The target, a Flavobacteriales protein containing a type I restriction-modification DNA specificity domain: MKKYFKIKELAEIRFGINARTVPNGTIPCLQGKDFDEFGELDETGITFVPEEDCGEKDWLQKGDVLFAAKGSRNYAVVWMRSDMRVVASATFFVIRLKKKEVLPRYLAWYLMSTHAVRYFERNVKTATIKTISKKVFDQLEVEIPSKERQNKLIVLHYLLRDEQRISALIKEKRERLIMNL

The starting design, a 92-residue minibinder: MTREEESEEFARLAFRPGFRLFLRLAELARGGENAEEAEEVAEERARDVARVLDARDLRRFEEAMRRRLPSGSPFARRFDRAFGEVRRELEE

Predicted starting complex, target first:
Amino acid sequence: MKKYFKIKELAEIRFGINARTVPNGTIPCLQGKDFDEFGELDETGITFVPEEDCGEKDWLQKGDVLFAAKGSRNYAVVWMRSDMRVVASATFFVIRLKKKEVLPRYLAWYLMSTHAVRYFERNVKTATIKTISKKVFDQLEVEIPSKERQNKLIVLHYLLRDEQRISALIKEKRERLIMNL
Amino acid sequence: MTREEESEEFARLAFRPGFRLFLRLAELARGGENAEEAEEVAEERARDVARVLDARDLRRFEEAMRRRLPSGSPFARRFDRAFGEVRRELEE
Repeated sequence: MKKYFKIKELAEIRFGINARTVPNGTIPCLQGKDFDEFGELDETGITFVPEEDCGEKDWLQKGDVLFAAKGSRNYAVVWMRSDMRVVASATFFVIRLKKKEVLPRYLAWYLMSTHAVRYFERNVKTATIKTISKKVFDQLEVEIPSKERQNKLIVLHYLLRDEQRISALIKEKRERLIMNL
Repeated sequence: MTREEESEEFARLAFRPGFRLFLRLAELARGGENAEEAEEVAEERARDVARVLDARDLRRFEEAMRRRLPSGSPFARRFDRAFGEVRRELEE
């Protein structure tokens, strides 16, 4: 029998910051639109906020999971960079794991799994499933298998995702070649 | 489900998308424009795959890929290196 834990028992979960983007801002602020369908950051449209609007608790850390709780689609990504100061917008829940037995990439996968998606759909009353309250999110039950199994699921997920992404790149290059004949 | 059965299930699910990915990366690497990125992704994913396969399935995967990759290419060498590194780690 599988055992589940509430996500709020596994992680500290906060909203991203609610700060205005400004032309002369210096701190990148990640928006829901900044990640593509494969979870890759699109740096071309990143906007910035004033440094004085950010505090120590706002800085993303390597291993933070970002869940897009608002906007056009829900998804999860893992922040893996440590070479820059960056914050997430209030579009995201920022999830910082407190338990070493849960891998950040496993949690990101789990949040997009059929189980999690069905939970969110049942607990959101609107025809759009795009906005998920923190109260609903905090109560999501997460299965915690062995780290070995977590790693296997992560590897399978990234193999499938990368196969799709690389195939799309190749298709785009082929189409561009044909259109230039 | 036993550990062995779980490992066999994973291998079955991973081999086809893994083969497709690495063949696509090899194609991208030959195109020149994205060659360095393709090789980096290939190396990272090869390490990931190798760490979750048992020794038998690792050999099967390597051999299947070698039949499709140009011998001695920069891409093939990075692929082989990643698997060799993980095998040595597992032996320790």

The site was a helical stretch of the target, where greasy Val155, Leu156, Leu159, Leu160, Ile166 and Ile170 sat among charged residues such as Asp162, Glu163 and Lys173. The binder met it with its first two helices and the loop between them. Every structure and binding effect here is a prediction, and none was measured. Each variant was built on the best design so far, the template.

The first variant swapped the binder's leucine 25 to glutamate and glutamate 27 to glutamine. Leu25 had rested on the target's Ile166, while Glu27 touched Ile170 and formed a salt bridge with Arg174. The prediction was a much worse binder, with no reliable pose. A charge beside Ile166 and the loss of a salt bridge were both plausible costs.

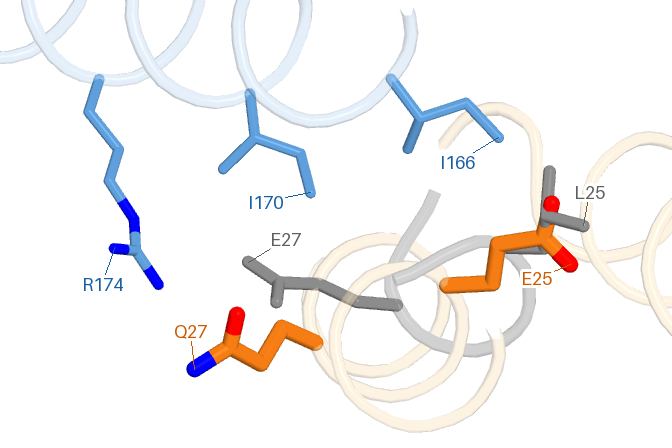
Glutamate 27 to glutamine and leucine 25 to glutamate near Ile166, Ile170 and Arg174, with old side chains gray, new ones orange and target residues blue. These views use one predicted model apiece and draw its polar contacts as dashes; the text counts only contacts that most of the models share.

Next came glutamate 33 to tyrosine and arginine 45 to asparagine. Glu33, in the loop, had paired with the target's Lys173, and Arg45 had lain against Leu159 while pairing with Asp162. The modelled complex was far less stable, and its arrangement uncertain. Asparagine may have been too short to cover Leu159, though the loop swap could also have been responsible.

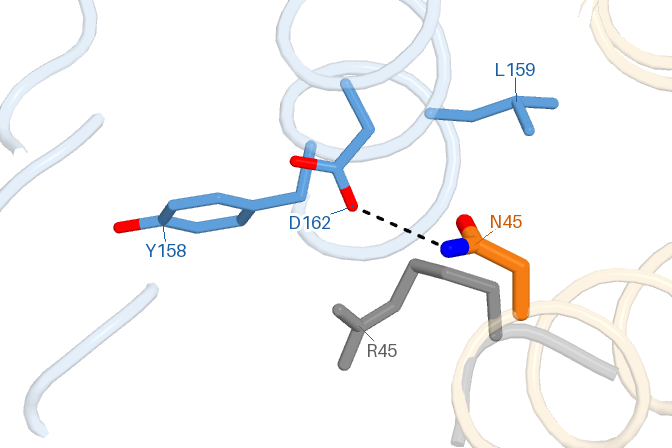
Arginine 45 to asparagine beside the target's Tyr158, Leu159 and Asp162.

Phenylalanine 10 to leucine came with aspartate 48 to glycine. Phe10 had leaned on the target's Lys152 and Leu156, and Asp48 on Val155. In a word, the prediction was worse. Leu10 kept Lys152 but lost Leu156, and Gly48 only grazed Val155, so thinner packing was a likely cause.

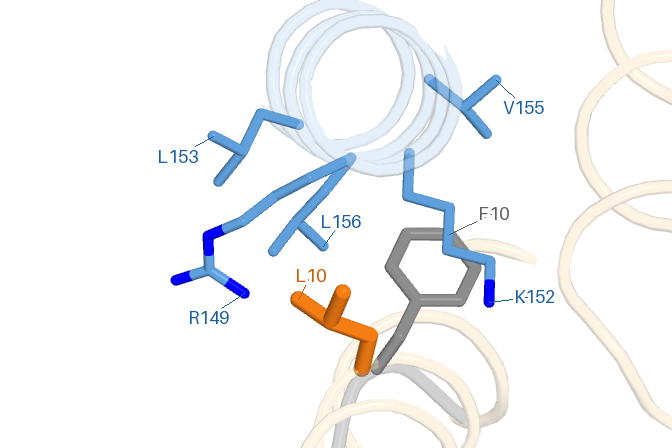
Phenylalanine 10 to leucine among the target's Arg149, Lys152, Leu153, Val155 and Leu156.

Another variant swapped asparagine 34 to glutamate and arginine 45 to histidine. Asn34 had hydrogen-bonded to the target's Lys173, and Arg45 still met Leu159 and Asp162. The computed interaction gained strength over the template. Glu34 touched Leu169 and formed salt bridges with Lys173 and Arg176, while His45 nestled against Tyr158, Leu159 and Asp162, hydrogen-bonding to the aspartate. An acid facing basic residues and a ring on a partly greasy surface could each have helped. Both swaps entered the template.

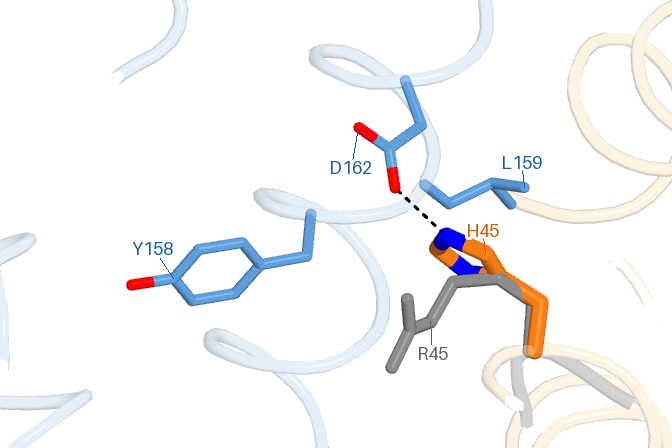
Arginine 45 to histidine beside the target's Tyr158, Leu159 and Asp162.

Arginine 30 to glutamate was paired with glutamate 34 to tyrosine. Arg30 had no lasting target contact, whereas Glu34 held Lys173 and Arg176. Carrying these, the binder was expected to attach less firmly. Glu30 also stayed clear, and Tyr34 lay against Leu169 and Lys173 with a hydrogen bond to Arg176. Losing the salt bridges may have mattered, but the swap at 30 could not be excluded.

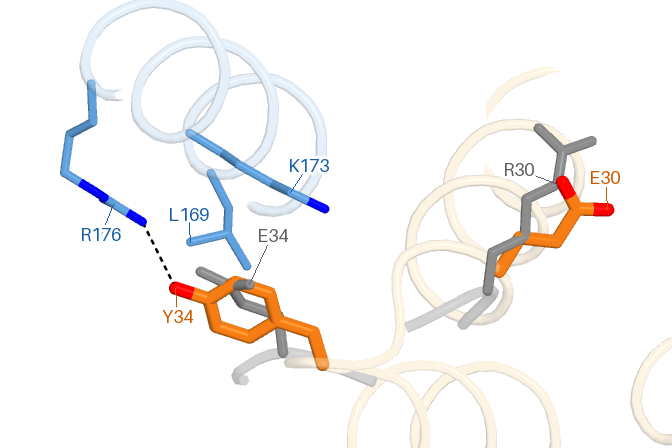
Glutamate 34 to tyrosine and arginine 30 to glutamate, with the target's Leu169, Lys173 and Arg176.

Then came alanine 14 to valine and aspartate 48 to tyrosine. Ala14 had brushed the target's Leu156 and Leu159, and Asp48 sat on Val155. The model said the pair greatly weakened the interface, and it gave no trustworthy pose. Both swaps added bulk where there may have been little room.

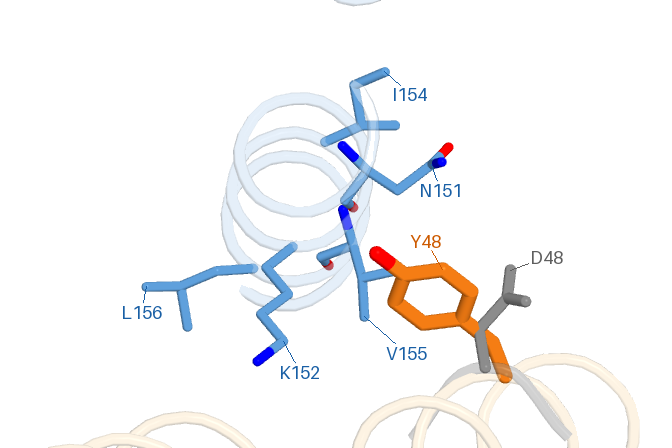
Aspartate 48 to tyrosine, laid onto the template's pose, near the target's Asn151, Lys152, Ile154, Val155 and Leu156.

Arginine 3 to tyrosine accompanied valine 52 to tryptophan. Arg3 had just reached the target's Glu148, and Val52 rested on Val155. This was probably a much worse binder, by the model's account. Tyr3 hydrogen-bonded to Glu148 and Trp52 spread over Lys152, Val155 and Leu156, yet the distant Glu34 lost its bridge to Arg176. The added contacts did not explain the drop, though the large ring may have shifted the binder.

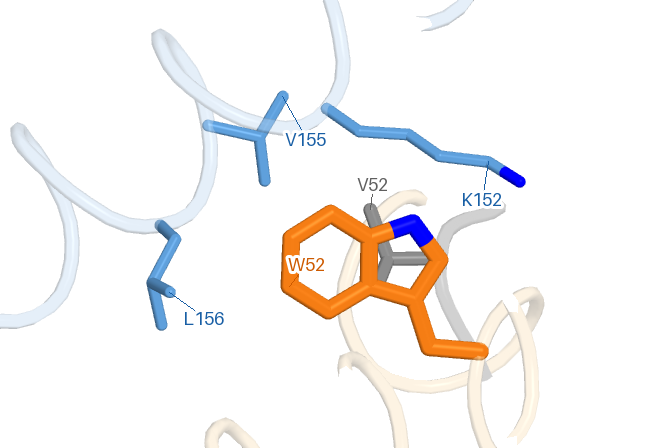
Valine 52 to tryptophan beside the target's Lys152, Val155 and Leu156.

Glutamate 27 to threonine and glutamate 34 to arginine changed the acids paired with the target's Arg174 and with Lys173 and Arg176, respectively. Following these swaps, the predicted complex was less stable. Thr27 lost steady contact, and Arg34 kept only Leu169. Removing both acids, and adding positive charge, presumably suited this basic patch poorly.

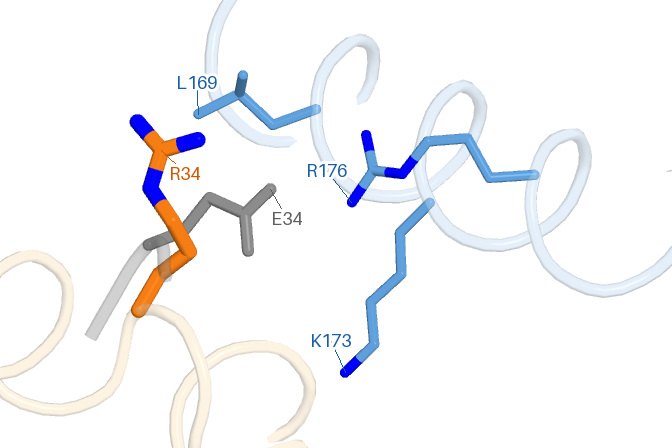
Glutamate 34 to arginine near the target's Leu169, Lys173 and Arg176.

Leucine 21 to valine went with leucine 28 to isoleucine. Leu21 had touched the target's Leu159, Glu163 and Ile166, and Leu28 had covered Ile166 and Ile170. The computed verdict was far worse, with no dependable placement. Both replacements branch close to the backbone, which may have spoiled the fit or strained the helix.

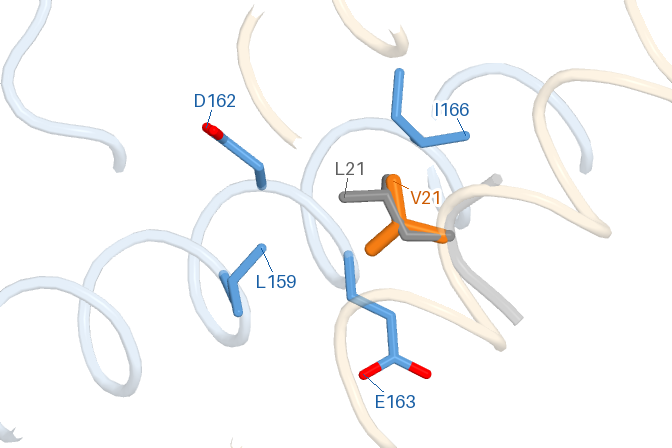
Leucine 21 to valine among the target's Leu159, Asp162, Glu163 and Ile166.

Proline 17 to phenylalanine was combined with aspartate 48 to glycine. Pro17 had sat on the target's Leu159 and Leu160, and Asp48 on Val155. The modelled interaction came out stronger than the template's. Phe17 covered the same leucines, Gly48 skimmed Val155, and the binder's Arg51 now reached Asn151. A broad ring likely suited those leucines, and removing proline may have steadied the helix. Gly48 had also appeared in a weaker variant, so its share was unclear. Both swaps were carried forward.

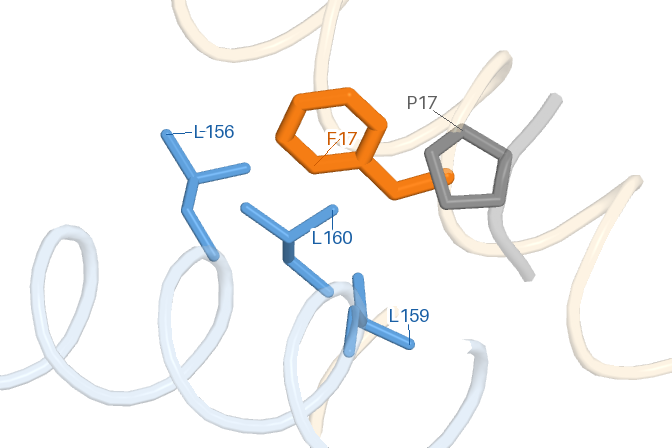
Proline 17 to phenylalanine beside the target's Leu156, Leu159 and Leu160.

Glutamate 6 to methionine came with leucine 28 to methionine. Glu6 had paired with the target's Arg149, and Leu28 spanned Ile166, Leu169 and Ile170. This binder was predicted to hold less firmly. Met6 touched Arg149 without a salt bridge, and Met28 kept only Ile166. Either loss could have accounted for the decline.

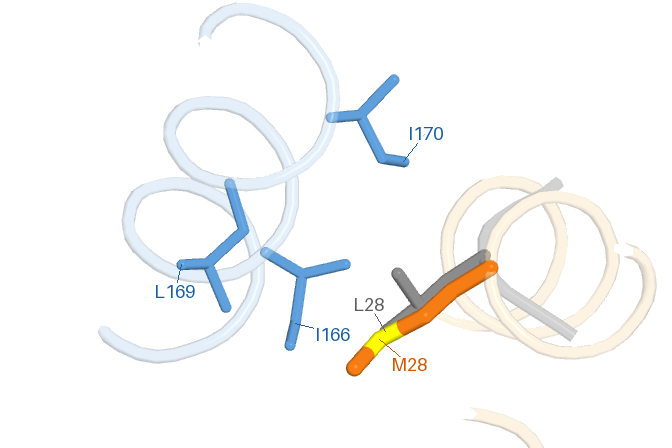
Leucine 28 to methionine near the target's Ile166, Leu169 and Ile170.

The next swaps were glutamate 6 to aspartate and arginine 24 to glutamate. Glu6 held the target's Arg149, while Arg24 paired with Glu163, hydrogen-bonded to Ser167 and lay across Ile166 and Ile170. The model said the interface weakened sharply. Asp6 kept its salt bridge. Glu24 retained Ser167 and Ile170 but put negative charge beside Glu163, making repulsion the likelier culprit.

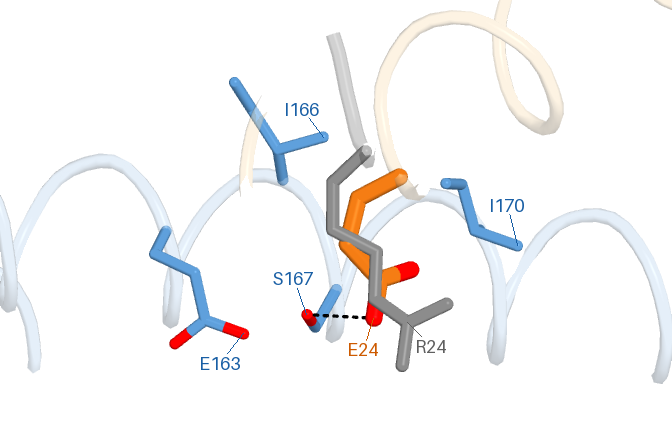
Arginine 24 to glutamate among the target's Glu163, Ile166, Ser167 and Ile170.

Arginine 3 to lysine was tried with glutamate 34 to tyrosine. In this template, Arg3 had no steady partner and Glu34 paired only with the target's Lys173. The prediction was a roughly neutral change, and the template stayed. Lys3 remained free, Tyr34 grazed Leu169 and Arg176, and the binder's Glu33 and Glu44 found salt bridges with Arg176 and Arg105. These may have compensated, suggesting that the value of Glu34 depended on its surroundings.

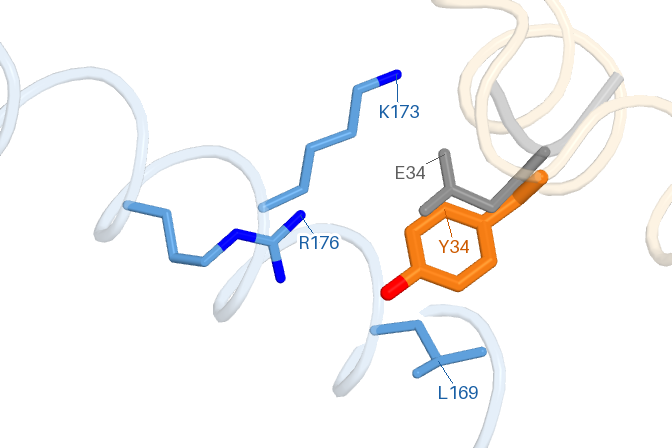
Glutamate 34 to tyrosine near the target's Leu169, Lys173 and Arg176.

Phenylalanine 17 to tyrosine joined leucine 25 to valine. Phe17 had covered the target's Leu159 and Leu160, and Leu25 had met Ile166. Afterward, the computed complex was much less stable. Tyr17 kept both leucines, but Val25 scarcely reached Ile166, and the binder's Arg24 lost that residue too. The shorter side chain or a hydroxyl near greasy residues could have been at fault.

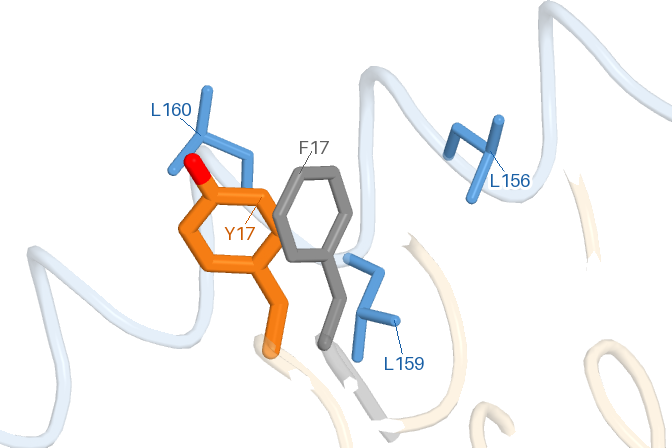
Phenylalanine 17 to tyrosine beside the target's Leu156, Leu159 and Leu160.

Leucine 23 to glutamine and arginine 68 to glutamate changed residues on the binder's first and third helices, neither in steady contact with the target. In a word, the prediction was neutral. The new side chains also stayed off the interface, which likely explained it, and neither was kept.

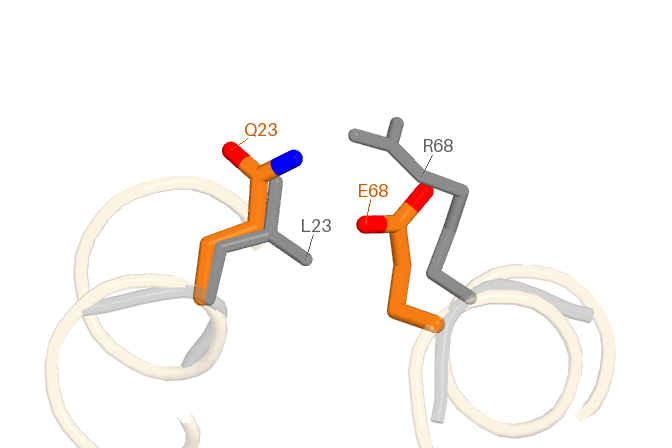
Leucine 23 to glutamine and arginine 68 to glutamate, with no target residue close enough to draw.

The best design carried proline 17 to phenylalanine, asparagine 34 to glutamate, arginine 45 to histidine and aspartate 48 to glycine. It was predicted to bind far better than the start, with a confidently modelled interface.

Its sequence: MTREEESEEFARLAFRFGFRLFLRLAELARGGEEAEEAEEVAEEHARGVARVLDARDLRRFEEAMRRRLPSGSPFARRFDRAFGEVRRELEE

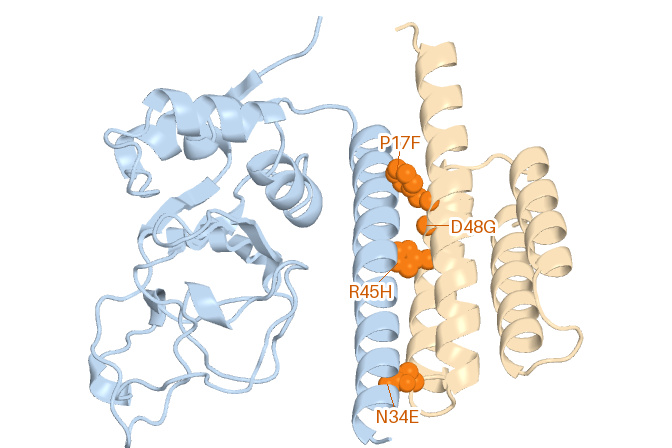
The final complex, with the target pale blue, the binder pale orange and side chains that differ from the start as orange spheres.

Although swaps always came in pairs, the predictions favored a consistent pattern. The greasy core wanted binder phenylalanines at 10 and 17, over the target's Leu156, Leu159 and Leu160, and leucines at 21, 25 and 28, along the stretch from Leu159 to Ile170. Histidine at 45 suited Tyr158 and Asp162, and modest side chains suited 14, 48 and 52.

Around that core, the predictions favored complementary charges: binder Arg24 facing the target's Glu163, and acids at 6, 27 and, less strictly, 34 facing Arg149, Arg174 and Lys173. They argued against shortening or reshaping the core leucines, crowding Val155 with large rings, and placing like charges together.